User: The target is a DUF4174 domain-containing protein from Halomonadaceae.

Target sequence: MARHLIPRVLMATLLALGVLMENAHATDDPANPLVTDRGMFRPLILVTPSIDNADYMRMREALQKHREEFDDRRMVLYSIEGGNGHRAGRPMTRFETRALLEALEVDPQGPMQVILVGFDGGKKMQLEGYVDPRQVFDIIDKMPIRRSEQRESTQRESRR

Starting binder: MTEKEEKELESLLEFFEENPPTGEKGKEAFLKLRRLKPKSDSLPPERKERLRRIFERVIKHFG

A model of the two together, with the target as the first chain:
């Protein structure tokens, strides 16, 4: 009976797979659209149990008023409404939505959340309820790469 | 992706393989790499993987 050899080999293999799976856990799940956003966009994620939530409606209105400032910072809007996800106004699949919520560890039926994710895929801000978009912009403007982005954009425009 | 853009991409990948992604030169190189990355879908698989590895390493530095 080779009980200990087989379990030890399987346990070592499972530990290695577990380590790889842990490293590729919810944040690296290919269904999670935040994985593709890394380095390209700064996601702002709104999670609300209902589209009729007062803070949510207020947040959507405020973001629209600051559209140019939002886009200038390479932000992208996620809206998870009653568990139904949208990215930049386009529907997400249920697999994408689940993967995103698992990565952020957010309950879609809980109080409204506003979450900022940086270029590195790290959560930079998480607050409940309404958040003034200018507060979000201030967080982004303190990031090391932000000044270089502004200079690059200004240099391209001033040449024309 | 044009031939000029492929040459620029190769130069940027070599830069990050030889230098840490630090300082103003690192930031400028990253912004150029970011501009080219969406055009990379047509590249051979090996070059796409090289770009992916470098890009993922570099973005962790710039937050």
């Amino acid at each position: 009976m080779a009980r200990h050899l087989i379990p030890r080999v399987l346990m070592a293999t499972l530990l290695a797979l577990g380590v790889l799976m842990e490293n590729a856990h919810a944040t690296d799940d290919p269904a999670n659209p935040l994985v593709t956003d890394r380095g390209m966009f700064r996601p702002l994620i709104l999670v609300t149990p209902s589209i009729d939530n007062a803070d949510y409606m207020r947040m959507r209105e405020a973001l629209q008023k600051h559209r140019e400032e939002f886009d200038d910072r390479r932000m992208v809007l996620y809206s998870i409404e009653g568990g139904n996800g949208h990215r930049a106004g386009r529907p997400m699949t249920r697999f994408e939505t689940r993967a995103l919520l698992e990565a952020l560890e957010v309950d879609p039926q809980g109080p409204m959340q506003v979450i900022l994710v940086g270029f590195d895929g790290g959560k930079k801000m998480q607050l409940e309820g309404y958040v003034d978009p200018r507060q979000v912009f201030d967080i982004i403007d303190k990031m090391p790469i932000r000044r270089s982005e502004q200079r690059e954009s200004t240099q391209r425009e001033s040449r024309r | 992706m044009t031939e000029k853009e492929e040459k620029e991409l190769e130069s940027l990948l070599e830069f990050f393989e030889e230098n840490p992604p630090t300082g103003e030169k690192g930031k400028e190189a990253f912004l150029k790499l970011r501009r080219l990355k969406p055009k990379s879908d047509s590249l051979p698989p090996e070059r796409k993987e090289r770009l992916r590895r470098i890009f993922e390493r570099v973005i962790k530095h710039f937050g």

Expert: Every structure and outcome here is a computed prediction, with no laboratory measurement behind it.

User: The binder's K27 lies against target P144, I145 and S148 and hydrogen-bonds to the P144 backbone, while its F62 touches I145. Hypothetically, would K27Q+F62L make binding worse or better?

Expert: Better, by prediction, so this variant becomes the incumbent, the design that further substitutions build on. Q27 keeps target I145 and S148 and moves its hydrogen bond to S148. L62 touches target F119 as well as I145, and binder F30 shifts from target I145 to G39. Either the new bond or the broader hydrophobic contact could be responsible.

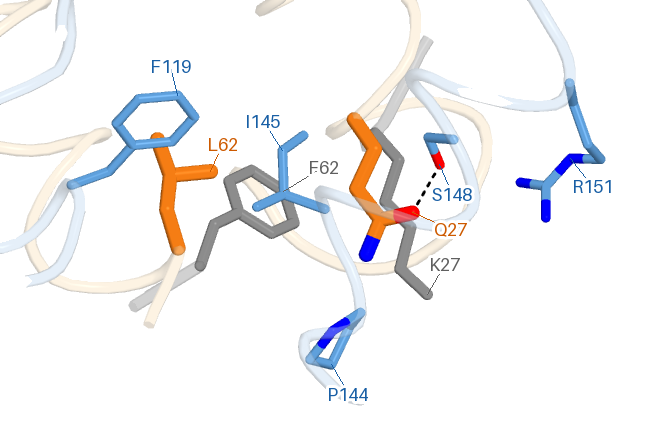
K27Q+F62L near target F119, I145 and S148, with old side chains gray, new ones orange and target residues blue. These views use one predicted model apiece and draw its polar contacts as dashes; some don't hold up in repeat predictions, and the text doesn't count them.

User: Binder L31 rests on target I145, S148, E149 and E152, and binder I59 on target R38 and G39. Is L31I+I59V tolerated without loss of predicted affinity?

Expert: Yes, and predicted affinity even improves, so both substitutions are kept. I31 has the same partners, V59 adds target D120, and binder Q27 reaches target P144. These beta-branched side chains may fit more snugly, though their contributions cannot be separated.

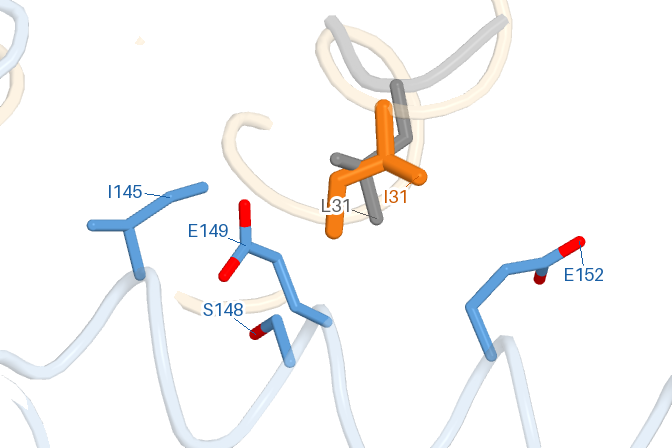
L31I beside target I145, S148, E149 and E152.

User: Binder F55 sits against target G39 and M40. What happens to binding if we go with F55W?

Expert: It is predicted to improve, and W55 joins the incumbent. Tryptophan keeps both contacts and adds a hydrogen bond to the backbone of target R38. Its ring NH, a donor that phenylalanine lacks, probably explains the gain.

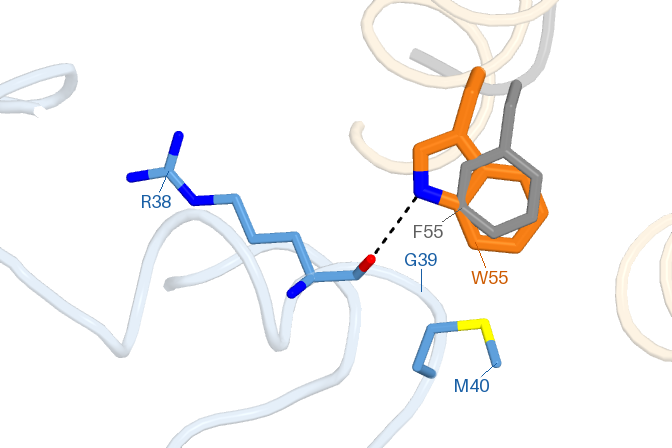
F55W with target R38, G39 and M40.

User: Binder Q27 touches target I145 and hydrogen-bonds to S148, while the binder's terminal G63 makes backbone hydrogen bonds with target F119 and D120. Is Q27I+G63Y an upgrade over the incumbent?

Expert: No, it's a large predicted downgrade. I27 touches target P144, I145 and S148 without the hydrogen bond, and Y63 leaves the F119 loop for P144. Binder I31 also loses target E152. The added nonpolar contact apparently fails to repay the lost bonds.

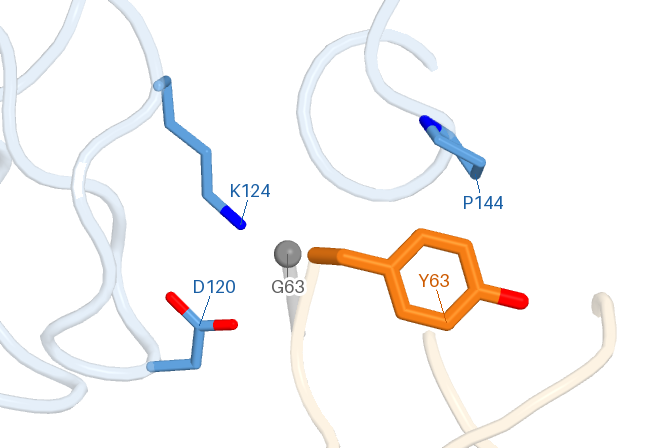
G63Y near target D120, K124 and P144.

User: Binder Q27 bonds to target S148, and binder W55 lies along target R38 to M40. In which direction does Q27F+W55R push binding?

Expert: Steeply downward in the prediction, which offers no reliable placement of the binder. Losing tryptophan's fit and putting a positive charge near target R38 could be costly, but the bulky F27 may contribute too.

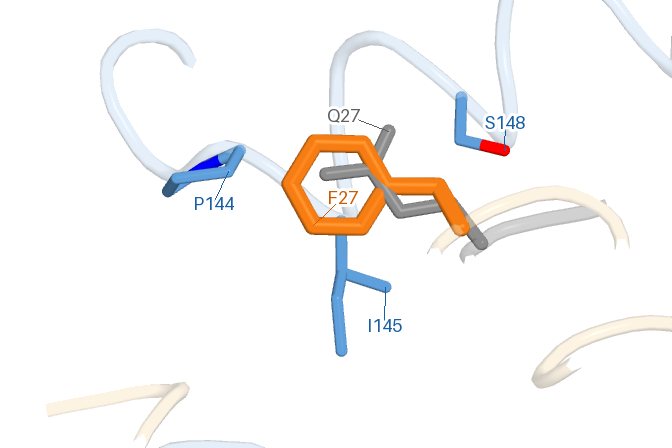
Q27F beside target P144, I145 and S148.

User: Binder Q27 contacts target I145 and S148, whereas its neighbour E28 only grazes target R151. Would Q27L+E28I make binding worse or better?

Expert: Neither, as modelled, so the incumbent stays. L27 covers target P144, I145 and S148, I28 meets target S148 and E152, and binder R35 reaches target R156. The extra packing may offset the missing glutamine hydrogen bond.

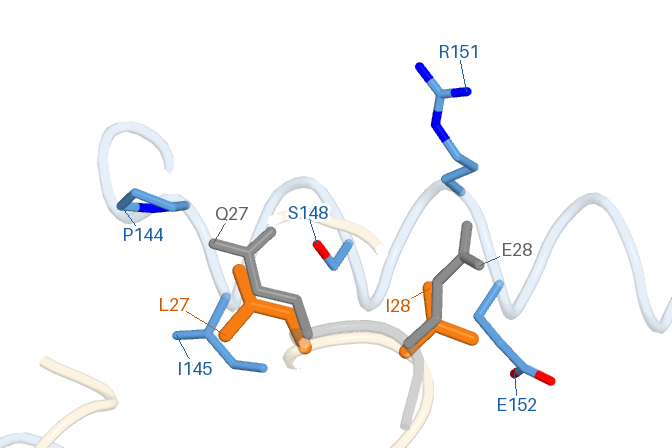
Q27L+E28I along target P144, I145, S148 and E152.

User: Binder P38 touches target M40, and binder G63 bonds to target F119 and D120. Is P38M+G63D tolerated?

Expert: Yes, with predicted affinity about unchanged, and it isn't adopted. M38 still touches target M40, now joined by binder K37. D63 trades the old bonds for a backbone hydrogen bond to target K124 and contact with M143 and I145, seemingly an even exchange.

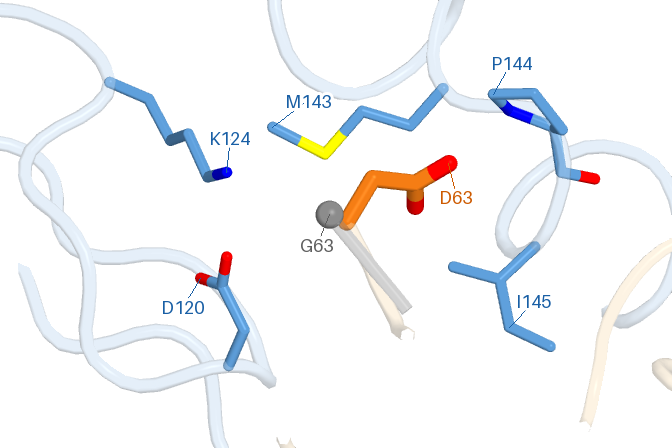
G63D among target D120, K124, M143 and I145.

User: Binder E24 brushes target R151, and binder G63 pairs with the target's F119 loop. What happens with E24D+G63Y?

Expert: Predicted binding gets weaker. D24 forms a salt bridge with target R151, while the Y63 backbone bonds to target I145 instead of the loop. Tyrosine appears in another losing variant here, which suggests it suits the terminus poorly.

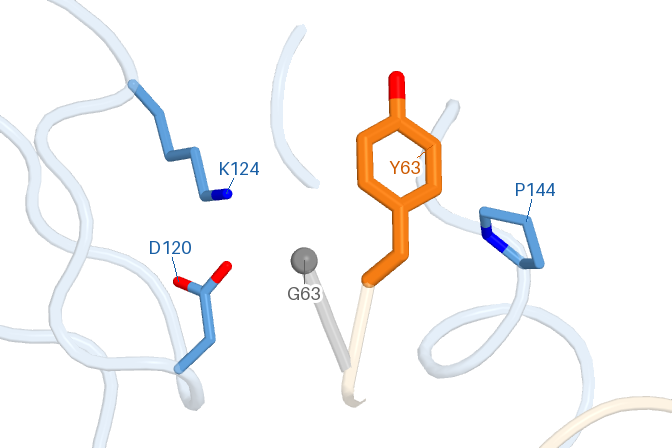
G63Y shown with target D120, K124 and P144.

User: Binder K60 forms a salt bridge with target E22, and binder G63 holds target F119 and D120. Is K60R+G63Y an upgrade?

Expert: No, the computed result is a severe downgrade. R60 pairs with target D28 instead but approaches the positively charged target R38. Y63 again abandons the loop, for target P144 and I145. Charge repulsion may compound the cost of a displaced terminus.

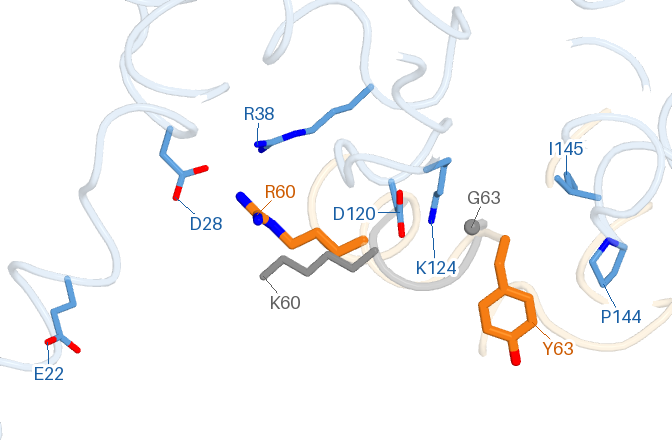
K60R+G63Y with target E22, D28, R38, P144 and I145.

User: Binder E24 skims target R151. Binder R34 rests on target M40 and R74, despite the latter's like charge, and forms a salt bridge with E149. Which way does E24D+R34Y push binding?

Expert: Sharply downward, by prediction, and the modelled complex is too uncertain to read contacts from. Tyrosine cannot replace the salt bridge to target E149, a plausible cause, although E24D is not tested alone.

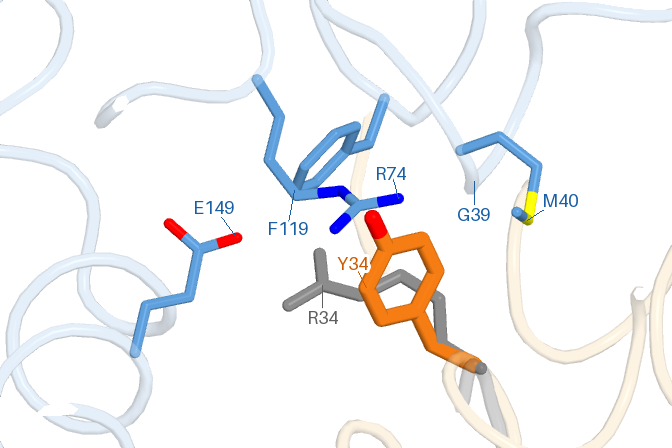
R34Y overlaid on the incumbent's pose, near target M40, R74 and E149.

User: Binder Q27 contacts target I145 and S148, and binder L62 leans on target F119. Hypothetically, is binding worse or better with Q27L+L62K?

Expert: Much worse, as predicted. L27 touches target P144 and I145 but not S148. K62 still meets target F119, yet binder G63 loses its bond to target D120. Since L27 is tolerated alongside I28, suspicion falls on placing lysine's charge against a hydrophobic patch.

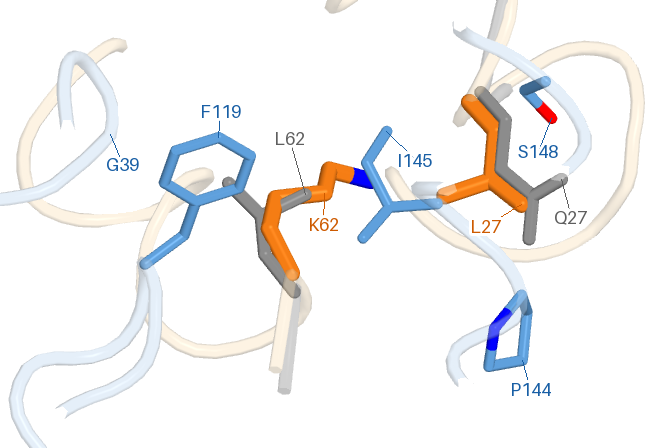
Q27L+L62K beside target F119, P144, I145 and S148.

User: Binder W55 covers target G39 and M40 and bonds to the R38 backbone. Is W55S tolerated?

Expert: No, much of the predicted affinity is lost, and no dependable binding arrangement emerges. Serine is probably too small to cover this loop or reach its backbone. As a lone substitution, it shows directly that position 55 matters to the prediction.

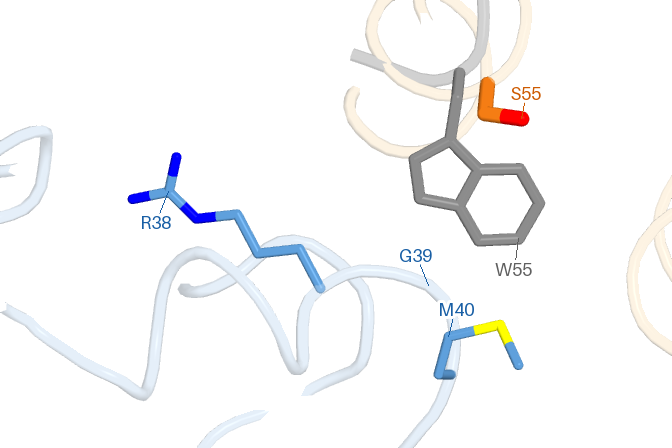
W55S with target R38, G39 and M40.

User: Binder E24 makes only glancing contact with target R151. What happens if we go with E24K?

Expert: Nothing really; predicted binding is roughly unchanged, and E24 stays. K24 lies against target R151 despite their like charges, while binder E28 gains a salt bridge to that arginine. Binder Q27 bonds to the target's P144 backbone, and binder I31 loses target I145. The gains and losses may cancel.

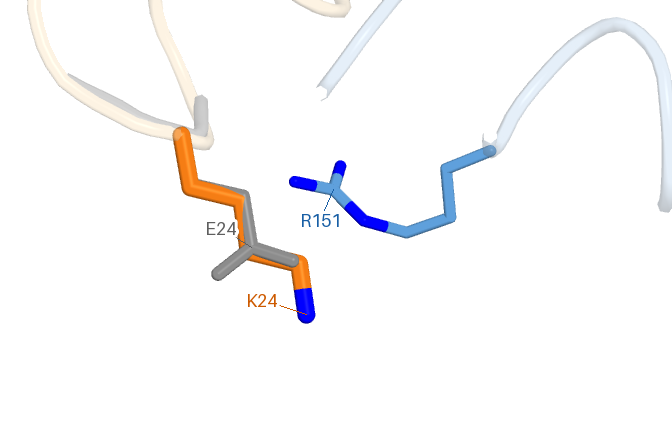
E24K next to target R151.

User: Binder Q27 touches target I145 and bonds to S148, while binder E28 hardly reaches target R151. Is Q27R+E28Q an upgrade over the incumbent?

Expert: Yes, it's a predicted upgrade, and both are carried forward. R27 spans target P144, I145 and S148 and keeps the hydrogen bond. Q28 bonds to the target's S148 backbone and touches E152. Binder E24 also bonds to S148, and binder L62 regains target I145. Combining packing with a hydrogen-bond network around this serine likely helps.

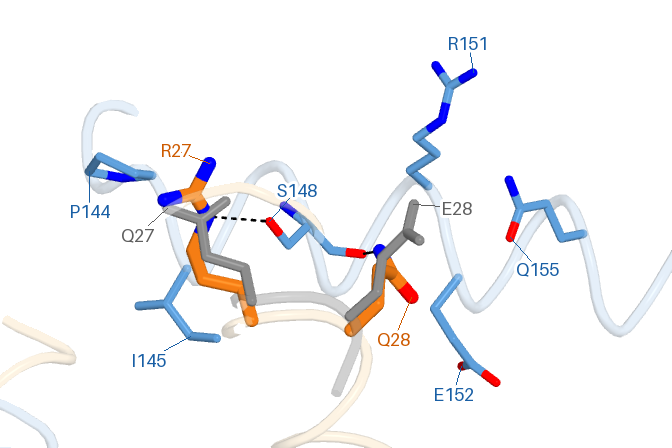
Q27R+E28Q along target P144, I145, S148 and E152.

User: Binder E24 now bonds to target S148, and binder F30 touches target G39. In which direction does E24V+F30M push binding?

Expert: Far downward, as modelled. V24 only grazes target R151, and M30 has no consistent partner. Binder R27 and Q28 both lose their bonds to target S148. Losing that network seems to outweigh the extra packing by binder R34 and P38.

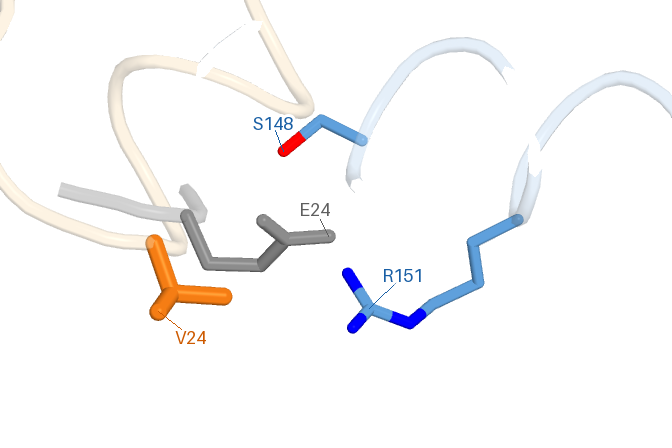
E24V near target S148 and R151.

User: Binder Q28 engages target S148 and E152, and binder V59 sits on target R38 and G39. Would Q28T+V59Q make binding worse or better?

Expert: Far worse in the prediction, with no trustworthy docking to show why. Threonine may be too short to reach the target's S148 backbone, and glutamine may be too long and polar for valine's place.

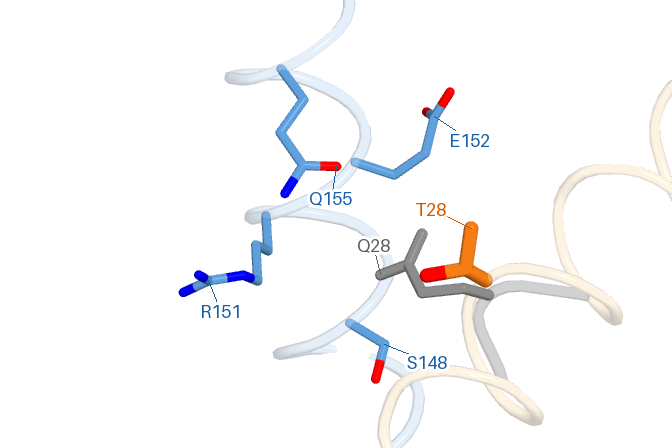
Q28T superimposed on the incumbent's pose, near target S148 and E152.

User: Binder I31 nestles among target I145, S148, E149 and E152. Binder R35 forms a salt bridge with E152, close to target R156. Is I31R+R35N tolerated?

Expert: No, predicted affinity drops heavily. R31 takes over the salt bridge and bonds to target S148 but loses I145, and N35 makes no lasting contact. Binder R27 and Q28 lose their S148 bonds, so the new arginine may be disrupting its neighbours.

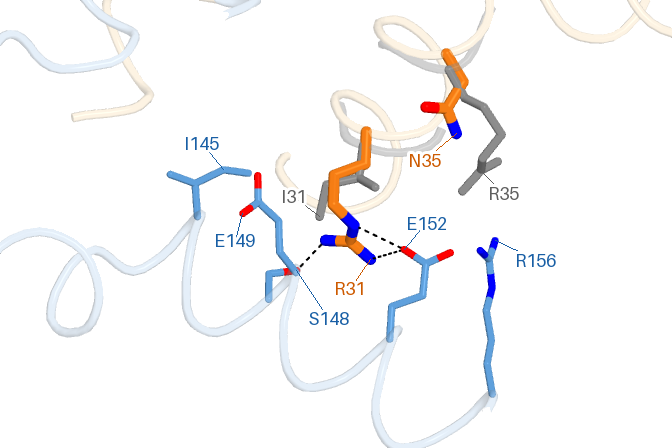
I31R+R35N with target I145, S148, E152 and R156.

User: Binder G63 still pairs with the backbone of target F119 and D120. What happens with G63D alone?

Expert: Expected binding stays about level, so glycine remains. D63 moves to target M143 and P144 and bonds to the I145 backbone. The loop bonds thus look replaceable, and their loss alone cannot explain the tyrosine variants, where bulk may matter.

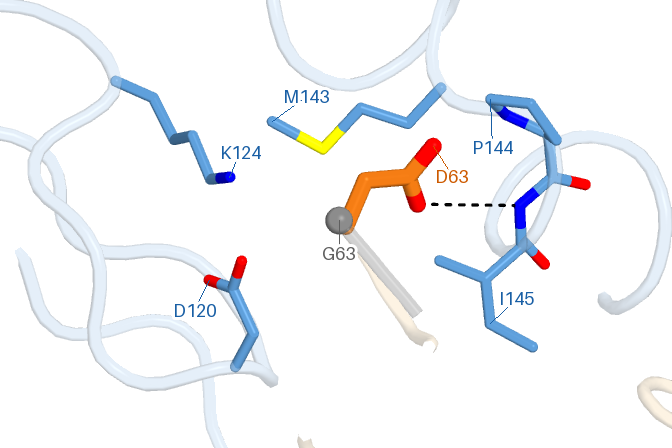
G63D near target M143, P144 and I145.

User: Binder R27 lies across target P144, I145 and S148, bonding to the serine, while binder R47 has no regular target contact. Is R27Q+R47M an upgrade?

Expert: No, it's a predicted downgrade. Q27 keeps the hydrogen bond but packs only against target P144 and I145, and binder E24 loses its bond to S148. M47 finds no stable partner either. This suggests R27 supports the network, though an indirect effect of R47M remains possible.

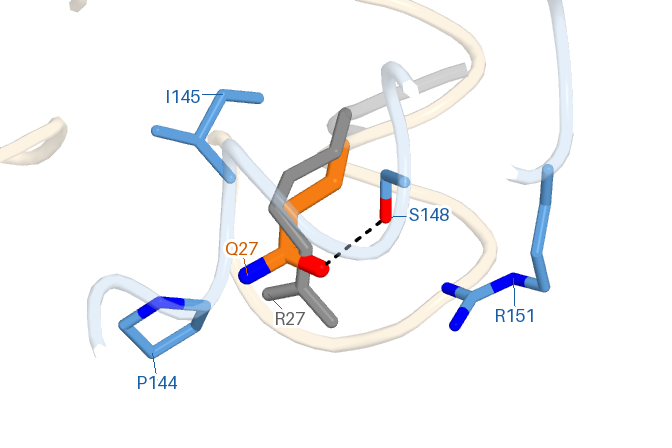
R27Q beside target P144, I145 and S148.

User: Which design is best overall?

Expert: The incumbent, carrying K27R+E28Q+L31I+F55W+I59V+F62L. It is predicted to bind far better than the starting binder, with a confidently modelled interface.

Final sequence: MTEKEEKELESLLEFFEENPPTGEKGRQAFIKLRRLKPKSDSLPPERKERLRRIWERVVKHLG

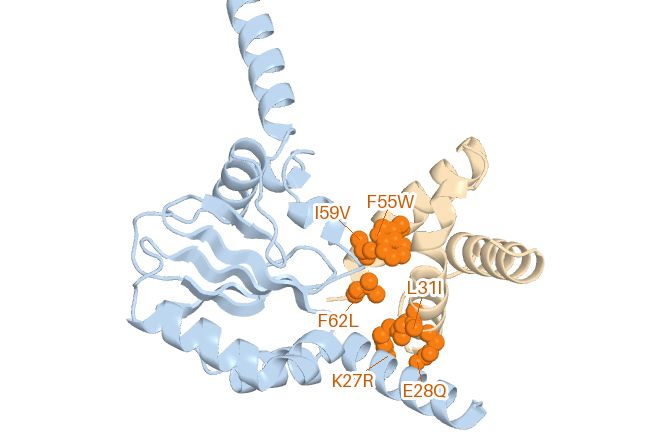
The final complex, with the target pale blue, the binder pale orange and side chains that differ from the start as orange spheres.

User: What does this target want from a binder?

Expert: The predictions favor gripping two regions. Against the target helix from P144 to E152, the binder's second helix surrounds target S148 with hydrogen bonds from E24, R27 and Q28, beside a compact, hydrophobic I31. Binder R34 and R35 supply positive charges for target E149 and E152.

Against the target loops, the predictions favor tryptophan at binder position 55, whose broad ring and hydrogen-bond donor have the clearest support from single substitutions. Nonpolar F30 and V59 sit by target G39, and L62 spans target F119 and I145. The binder's terminus accepts glycine or aspartate, and position 24 tolerates lysine, at least before the S148 network forms.

They disfavor serine at binder position 55 and, judging only from paired substitutions, tyrosine at 34 or 63, positive charge at 31, 55 or 62, glutamine at 59, and changes that dismantle the bonds around target S148.